Researcher: The target is a DUF6388 family protein from Herbaspirillum, possibly a single domain of it.

Target sequence: MARFTQQQRNKARERFLAEHPEIKRHIDSITDEYAKNCNSSLEDCRSLETMLAIDDYAEKNGLDDHELFLHYIADSAEEFQRLLAEWRAMIADIDPLKFPAS

Starting minibinder sequence: SEEVKEFVKKFKEFARKIVGMPKEEAIKELVEFAKENPILKPFLIAELFGLDEEVMRRYGAEEAARITRLLEAIIEGHNLSPEDIKKILKLANQ

Structure prediction before any mutation:
Amino acid sequence: MARFTQQQRNKARERFLAEHPEIKRHIDSITDEYAKNCNSSLEDCRSLETMLAIDDYAEKNGLDDHELFLHYIADSAEEFQRLLAEWRAMIADIDPLKFPAS
Amino acid sequence: SEEVKEFVKKFKEFARKIVGMPKEEAIKELVEFAKENPILKPFLIAELFGLDEEVMRRYGAEEAARITRLLEAIIEGHNLSPEDIKKILKLANQ
Repeated sequence: MARFTQQQRNKARERFLAEHPEIKRHIDSITDEYAKNCNSSLEDCRSLETMLAIDDYAEKNGLDDHELFLHYIADSAEEFQRLLAEWRAMIADIDPLKFPAS
Repeated sequence: SEEVKEFVKKFKEFARKIVGMPKEEAIKELVEFAKENPILKPFLIAELFGLDEEVMRRYGAEEAARITRLLEAIIEGHNLSPEDIKKILKLANQ
């Protein structure tokens, strides 16, 4: 359904947190506190909280949010450059062309 | 477009509102939000059928990708199934 799998997206988010210990501590604290304070079935809010944190980080630092996300999706610098090139090509091409579903 | 950019802002605020809600409460919120903000409906359809390029072409690649990433995080964070997404669409169209 989405371009990346759930496993890929979750791995990217955890990589972001691993590189930003202060954000990770905050996210860990929020998710731990929510789990402790609920008295019924809990939903793990970590994925959404982390995605919001990635968006906020990109905005605060003047970074392109999707390119930042691709940086953490990629397993290598080579894969990142390939993903980045594909993304930029899609942006450049979107104006006049139809795309097949990929 | 400016309409899509404004929606992105509303959707981010909405995501903050529902983070941590139980699944059934989040579904009710998504139904009401989709009724008030019909732009979300094509993105819900895209999640069901893998139509990410269609929404990017229609609404702009950058805005659509941002909406998609948030929507997917909401789906994961509330453990919404494809059946839950279909239910939201059905109820939002009533």

Modeller: Every structure and binding effect discussed here is predicted by computation rather than measured.

Researcher: True or false: compared with the starting design, our reference, the binder substitutions K12→A/E53→I/E72→W change predicted binding very little.

Modeller: False; predicted binding deteriorates sharply, and no reliable pose emerges. In the reference, binder K12 lies against target L52 and pairs with D56 and E59, binder E53 touches target M90, and binder E72 pairs with target R9. Removing salt bridges plausibly hurts, but the blame cannot be divided among the substitutions.

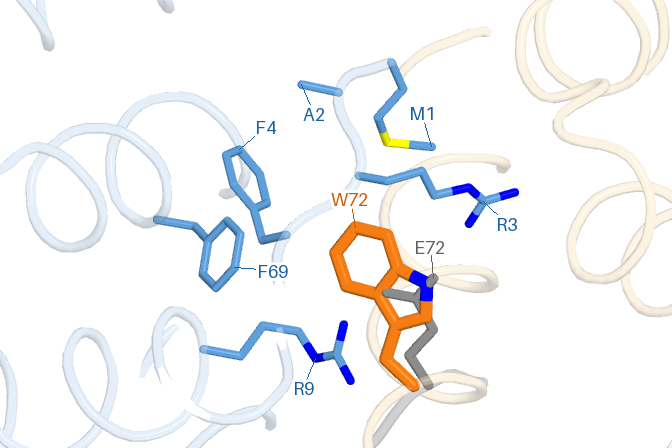
E72→W near target R3, F4, R9 and F69, with the old side chain gray, the new one orange and target residues blue. Dashes in these pictures mark polar contacts in a single prediction; a bond that most other predictions lack is treated as absent in the text.

Researcher: My colleague expects K86→E to bind more poorly than the reference. Is that true?

Modeller: No, predicted binding is comparable. Neither side chain at this helix 6 position makes a lasting target contact. A few contacts appear elsewhere, including binder E62 with target K98, without a net benefit. The reference stays.

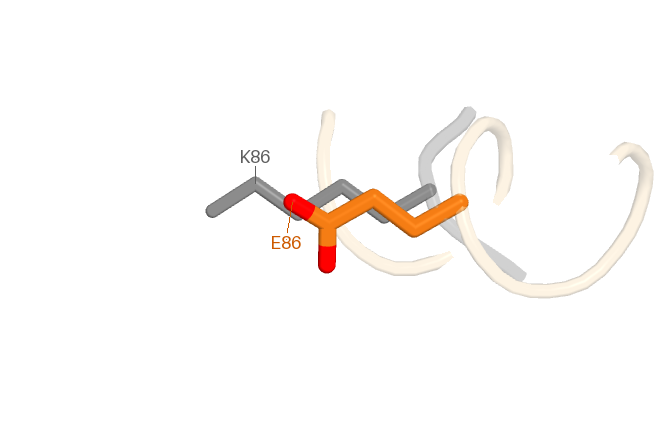
K86→E, with no target residue near enough to draw.

Researcher: Does V19→I/A65→H/H78→N outperform the reference in the predictions?

Modeller: No, it underperforms badly and cannot be placed with confidence. Binder V19, in a loop, rested on target L48 and E49, binder A65 on target H66 and W87, and binder H78 grazed target L48. Histidine may crowd the space that alanine filled, though it is not tested alone.

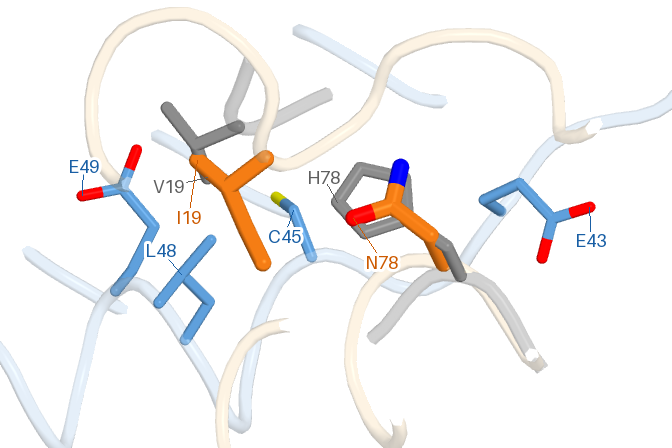
V19→I and H78→N laid onto the earlier design's pose, beside target E43, C45, L48 and E49.

Researcher: Is L70→I predicted to be a poorer binder than the reference?

Modeller: Yes, a poorer binder. The leucine in binder helix 5 brushes target L48, M51, L52 and D55, whereas isoleucine brushes only L48. Binder K12 and R16 also leave target L52, despite gains elsewhere. Branching nearer the backbone may shift how the helices sit.

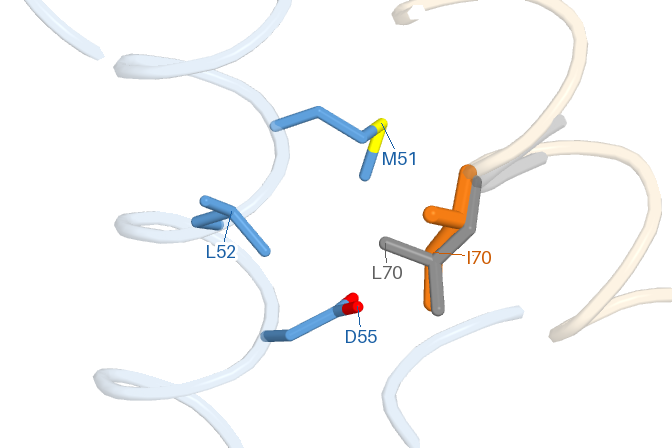
L70→I beside target M51, L52 and D55.

Researcher: Would the binder substitution L48→M hurt its modelled grip?

Modeller: Yes, it would weaken predicted binding. This helix 3 position has no persistent target contact before or after, and binder K12 and R66 even gain salt bridges to target D55. The contacts do not explain the loss.

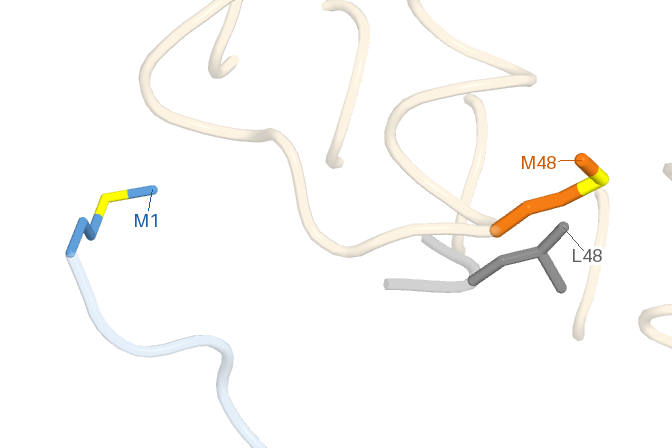
Binder L48→M with target M1.

Researcher: Tell me whether R69→Y leaves predicted binding better or worse.

Modeller: Much worse, with no dependable pose. Binder R69, in helix 5, lies against target M51, D65, H66 and F69, forming a salt bridge with D65 and a hydrogen bond with H66. Tyrosine gives up the charge and brings a rigid ring tipped with a hydroxyl. That particular shape may fit poorly, though it need not rule out every ring.

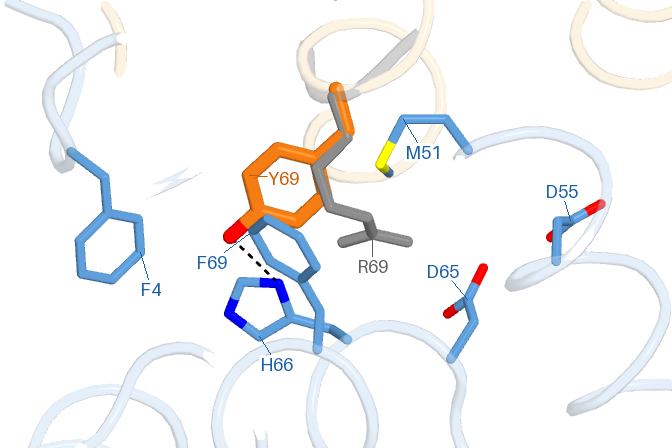
R69→Y among target M51, D55, D65, H66 and F69.

Researcher: True or false: R66→V makes little difference to computed binding.

Modeller: False; it deteriorates. Binder R66, also in helix 5, pairs with target D65, while the short, neutral valine only skims D55 and D65. Binder K12 loses its hold on target L52, D56 and E59 too. I infer that this acidic stretch prefers a long, positive side chain.

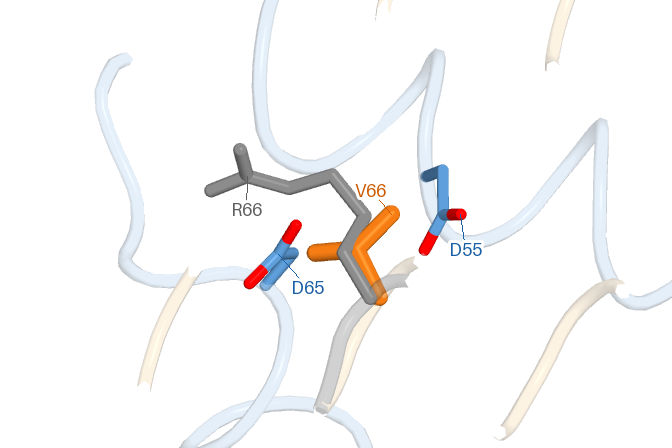
R66→V beside target D55 and D65.

Researcher: Is my colleague right to expect poorer binding from A15→G/H78→F/K87→E?

Modeller: No, it is predicted to bind more strongly and becomes the reference. Binder position 15 still grazes target L48 and L52, F78 lightly touches target D44 as well as L48, and position 87 has no stable contact. Elsewhere, binder I18 gains target L48, M56 gains I94 and E62 pairs with K98, while K12 leaves L52 and A73 leaves L48. The interface may settle differently, but no single substitution can take the credit.

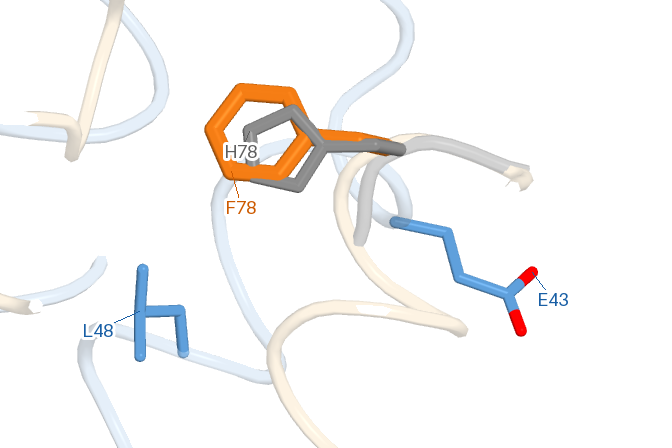
H78→F beside target E43 and L48.

Researcher: Is A65→R/R69→M/E76→L expected to outperform this new reference?

Modeller: No, it falls far short, without a trustworthy pose. All these positions lie in binder helix 5. A65 sat against target M1 and W87, R69 paired with target D55 and D65, and E76 touched target Q6 and paired with R9 and R13. Lost charge pairing and added bulk at 65 could each contribute.

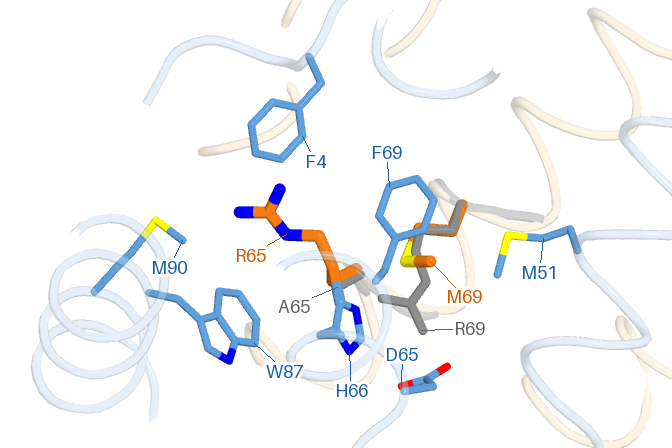
R69→M and A65→R near target M51, D65, H66, F69 and W87.

Researcher: Does R57→K make a poorer binder in the model?

Modeller: Yes, a poorer one. Binder R57, in helix 4, pairs with target D93 and leans on I94. Lysine keeps the charge but loses the salt bridge and hardly reaches I94. Arginine's length and broad, flat tip probably suit this spot better.

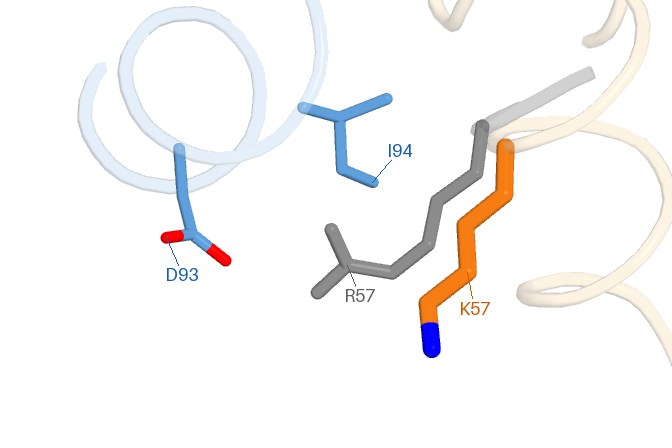
R57→K beside target D93 and I94.

Researcher: Would F14→L weaken the predicted hold on the target?

Modeller: No, it would improve it, and it is carried forward. Neither residue at this helix 1 position holds a target contact, so the effect is presumably indirect. Binder E47 gains a salt bridge and A46 a backbone hydrogen bond, both to target R3. Binder R66 takes over target D55 from R69, and binder R16 leaves target L52.

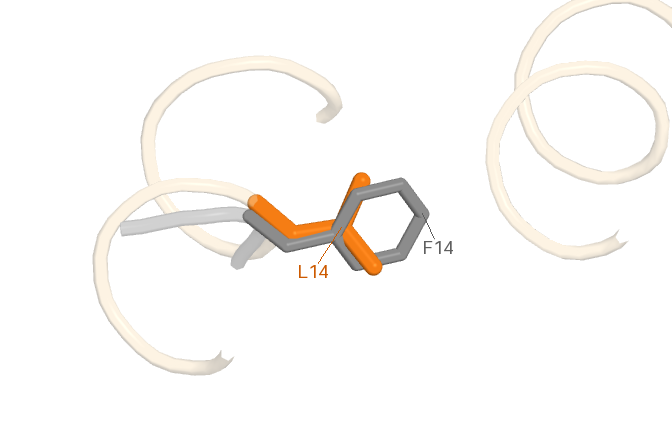
F14→L, with no target residue within drawing range.

Researcher: Tell me whether K86→E, on the current reference, is predicted to be better or worse.

Modeller: Better, so it joins the reference. The position still makes no sustained contact, and the contacts offer no explanation. Since the same substitution was neutral earlier, its value may depend on the surrounding sequence.

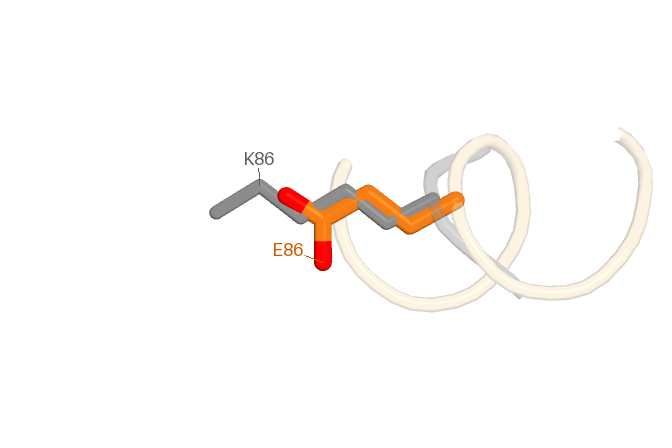
K86→E, with no target residue close enough to show.

Researcher: True or false: E53→Q/A61→S/A73→I leaves modelled binding nearly unchanged.

Modeller: False; it drops steeply, and the pose becomes uncertain. Binder E53 sat near the like charge of target D93, so neutralizing it looks harmless. However, binder A61 rested on target W87, and A73 on target M51 with a backbone hydrogen bond to S47. Isoleucine may be too bulky there, although the combination leaves that open.

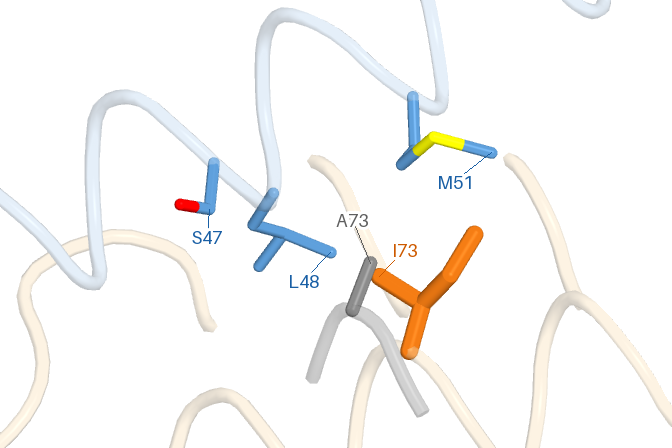
A73→I beside target S47, L48 and M51.

Researcher: My colleague thinks R66→P/R69→F/L70→F will bind more poorly. What do the predictions say?

Modeller: They agree with your colleague: it is far poorer, with no convincing pose. Binder R66 paired with target D55, R69 with target D65, and L70 touched target M51. Both positive charges go, and proline tends to disrupt a helix, so helix 5 itself may suffer. That does not convict any one substitution.

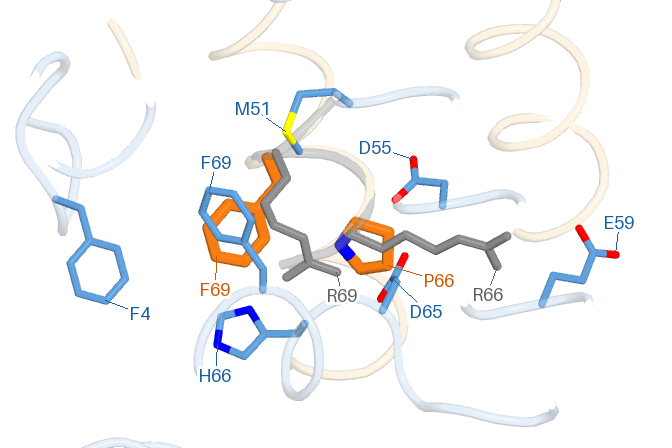
R69→F and R66→P near target M51, D55, D65, H66 and F69.

Researcher: Does V19→L/E53→A/R69→F beat the reference on predicted binding?

Modeller: No, they perform alike, and the reference stays. Binder L19 adds target Y34 and L52 to L48 and E49, while A53 removes the like charge near target D93. The binder's new phenylalanine loses arginine's salt bridge and hydrogen bond but keeps its packing partners and adds target I54. Extra nonpolar contact may offset the lost polar bonds. Arginine is therefore replaceable at 69, at least in this company.

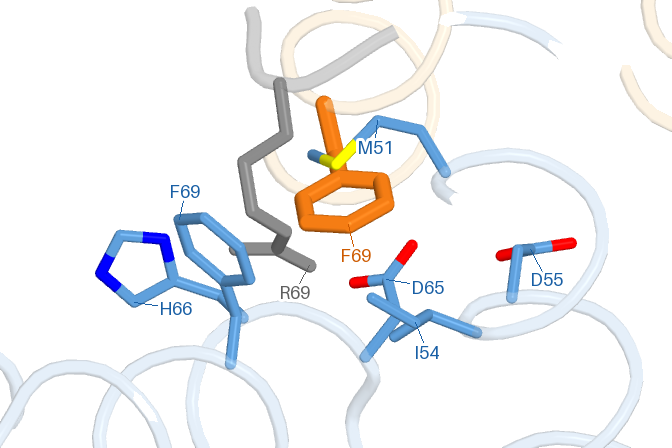
R69→F among target M51, I54, D65, H66 and F69.

Researcher: Is A73→Q a poorer binder by prediction?

Modeller: Yes, far poorer. Binder A73 sits against target M51 and makes a backbone hydrogen bond to S47. Glutamine touches S47, L48 and M51 and bonds to R13, but the backbone bond disappears. Binder I18, R57 and E72 also lose contacts with target L48, D93 and R9, respectively. A larger side chain probably disturbs this close approach, which would fit the isoleucine variant too.

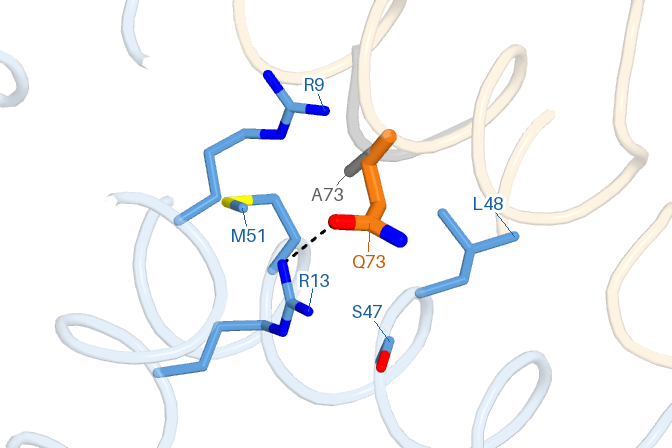
A73→Q near target R9, R13, S47, L48 and M51.

Researcher: Would A61→K be expected to loosen the binder's grip?

Modeller: Yes, it would weaken predicted binding. Binder A61, in helix 5, nestles against target W87. Lysine instead lies on target M90 and hydrogen-bonds to its backbone, while binder M56 loses M90 and R57 loses target D93. The new bond seems a poor trade for the original fit.

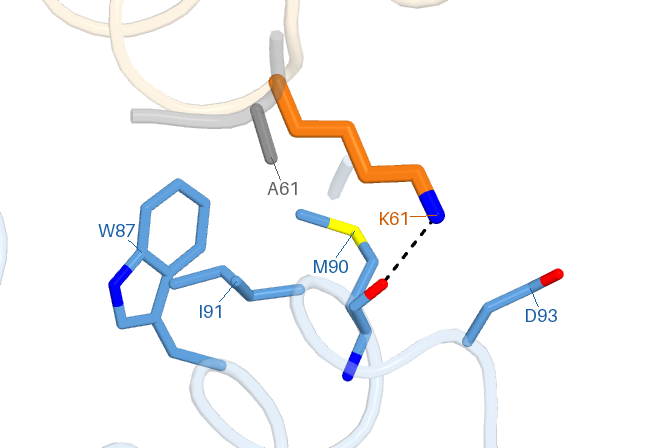
A61→K beside target W87, M90, I91 and D93.

Researcher: Does K12→R leave computed binding better or worse?

Modeller: Neither; it looks about equal, so lysine stays. Arginine at this helix 1 position keeps the salt bridges to target D56 and E59 but gives up L52 and D55. Binder L70 picks up target L52, and R69 replaces R66 on target D55. Either positive residue appears to serve.

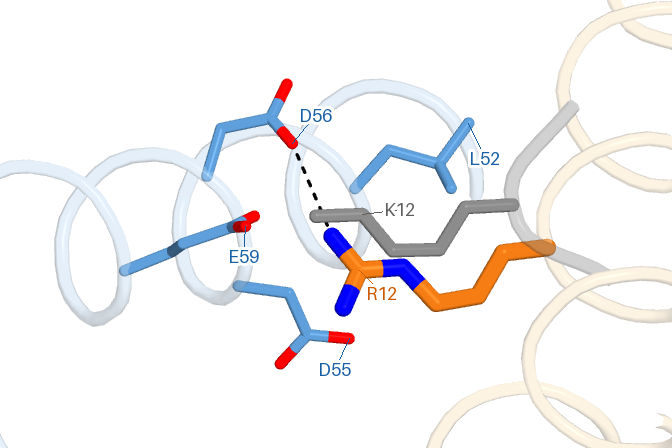
K12→R beside target L52, D55, D56 and E59.

Researcher: True or false: G20→V/A61→I/E76→L has little effect on predicted binding.

Modeller: False; it deteriorates greatly. In the binder's loop, V20 rests on target Y34, which glycine only brushed. Binder I61 spreads from target W87 onto M90, I91 and I94, but binder M56 loses W87. Binder L76 touches target Q6 and S47 and forfeits the salt bridges to R9 and R13. Added packing may not repay that loss, though these substitutions are not separated.

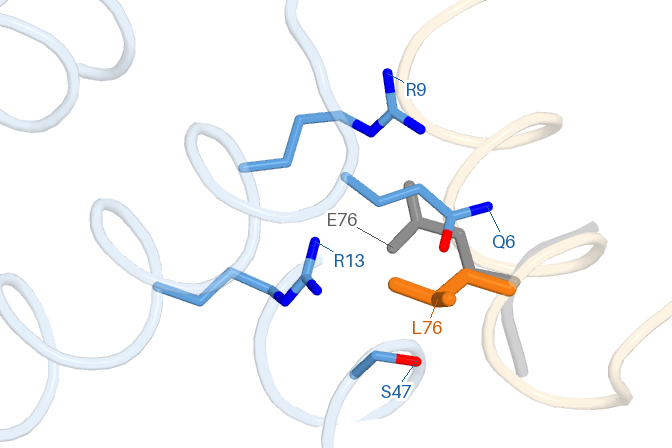
E76→L near target Q6, R9, R13 and S47.

Researcher: Which design comes out best overall?

Modeller: The reference carrying F14→L/A15→G/H78→F/K86→E/K87→E. It has a confidently modelled interface and is predicted to bind far better than the starting design.

Its sequence is: SEEVKEFVKKFKELGRKIVGMPKEEAIKELVEFAKENPILKPFLIAELFGLDEEVMRRYGAEEAARITRLLEAIIEGFNLSPEDIEEILKLANQ

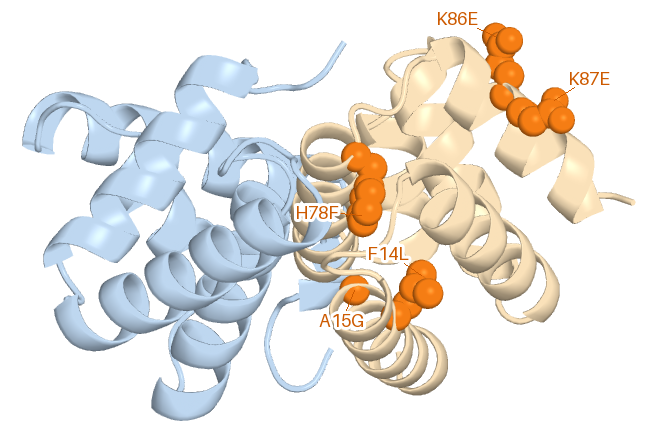
The whole final complex, with the target pale blue, the binder pale orange and side chains that differ from the start as orange spheres.

Researcher: What does this target want from a binder?

Modeller: The predictions favor matched charges around closely fitting nonpolar contacts, with helix 5 carrying much of the interface. Positive binder residues at 12, 16 and 66 face target D55, D56 and E59. Lysine or arginine serves at 12, while 57 prefers arginine against target D93. Binder R69 combines packing with polar bonds to target D65 and H66; phenylalanine is tolerated there in one combination, but tyrosine alone is not. Binder E72 and E76 meet target R9 and R13, although their importance is never isolated.

Nonpolar binder I18, V19 and I74 cover target L48, L70 meets target M51, and M56 lies on target W87, M90 and I94. The predictions favor alanine at binder 61 and 73, and less certainly at 65.

They argue against enlarging those small residues, stripping salt bridges without compensation, or assuming that similar side chains are interchangeable, as L70→I and R57→K show. The predicted gains all come from positions at the edge of the interface or away from it, with the main contact residues left in place.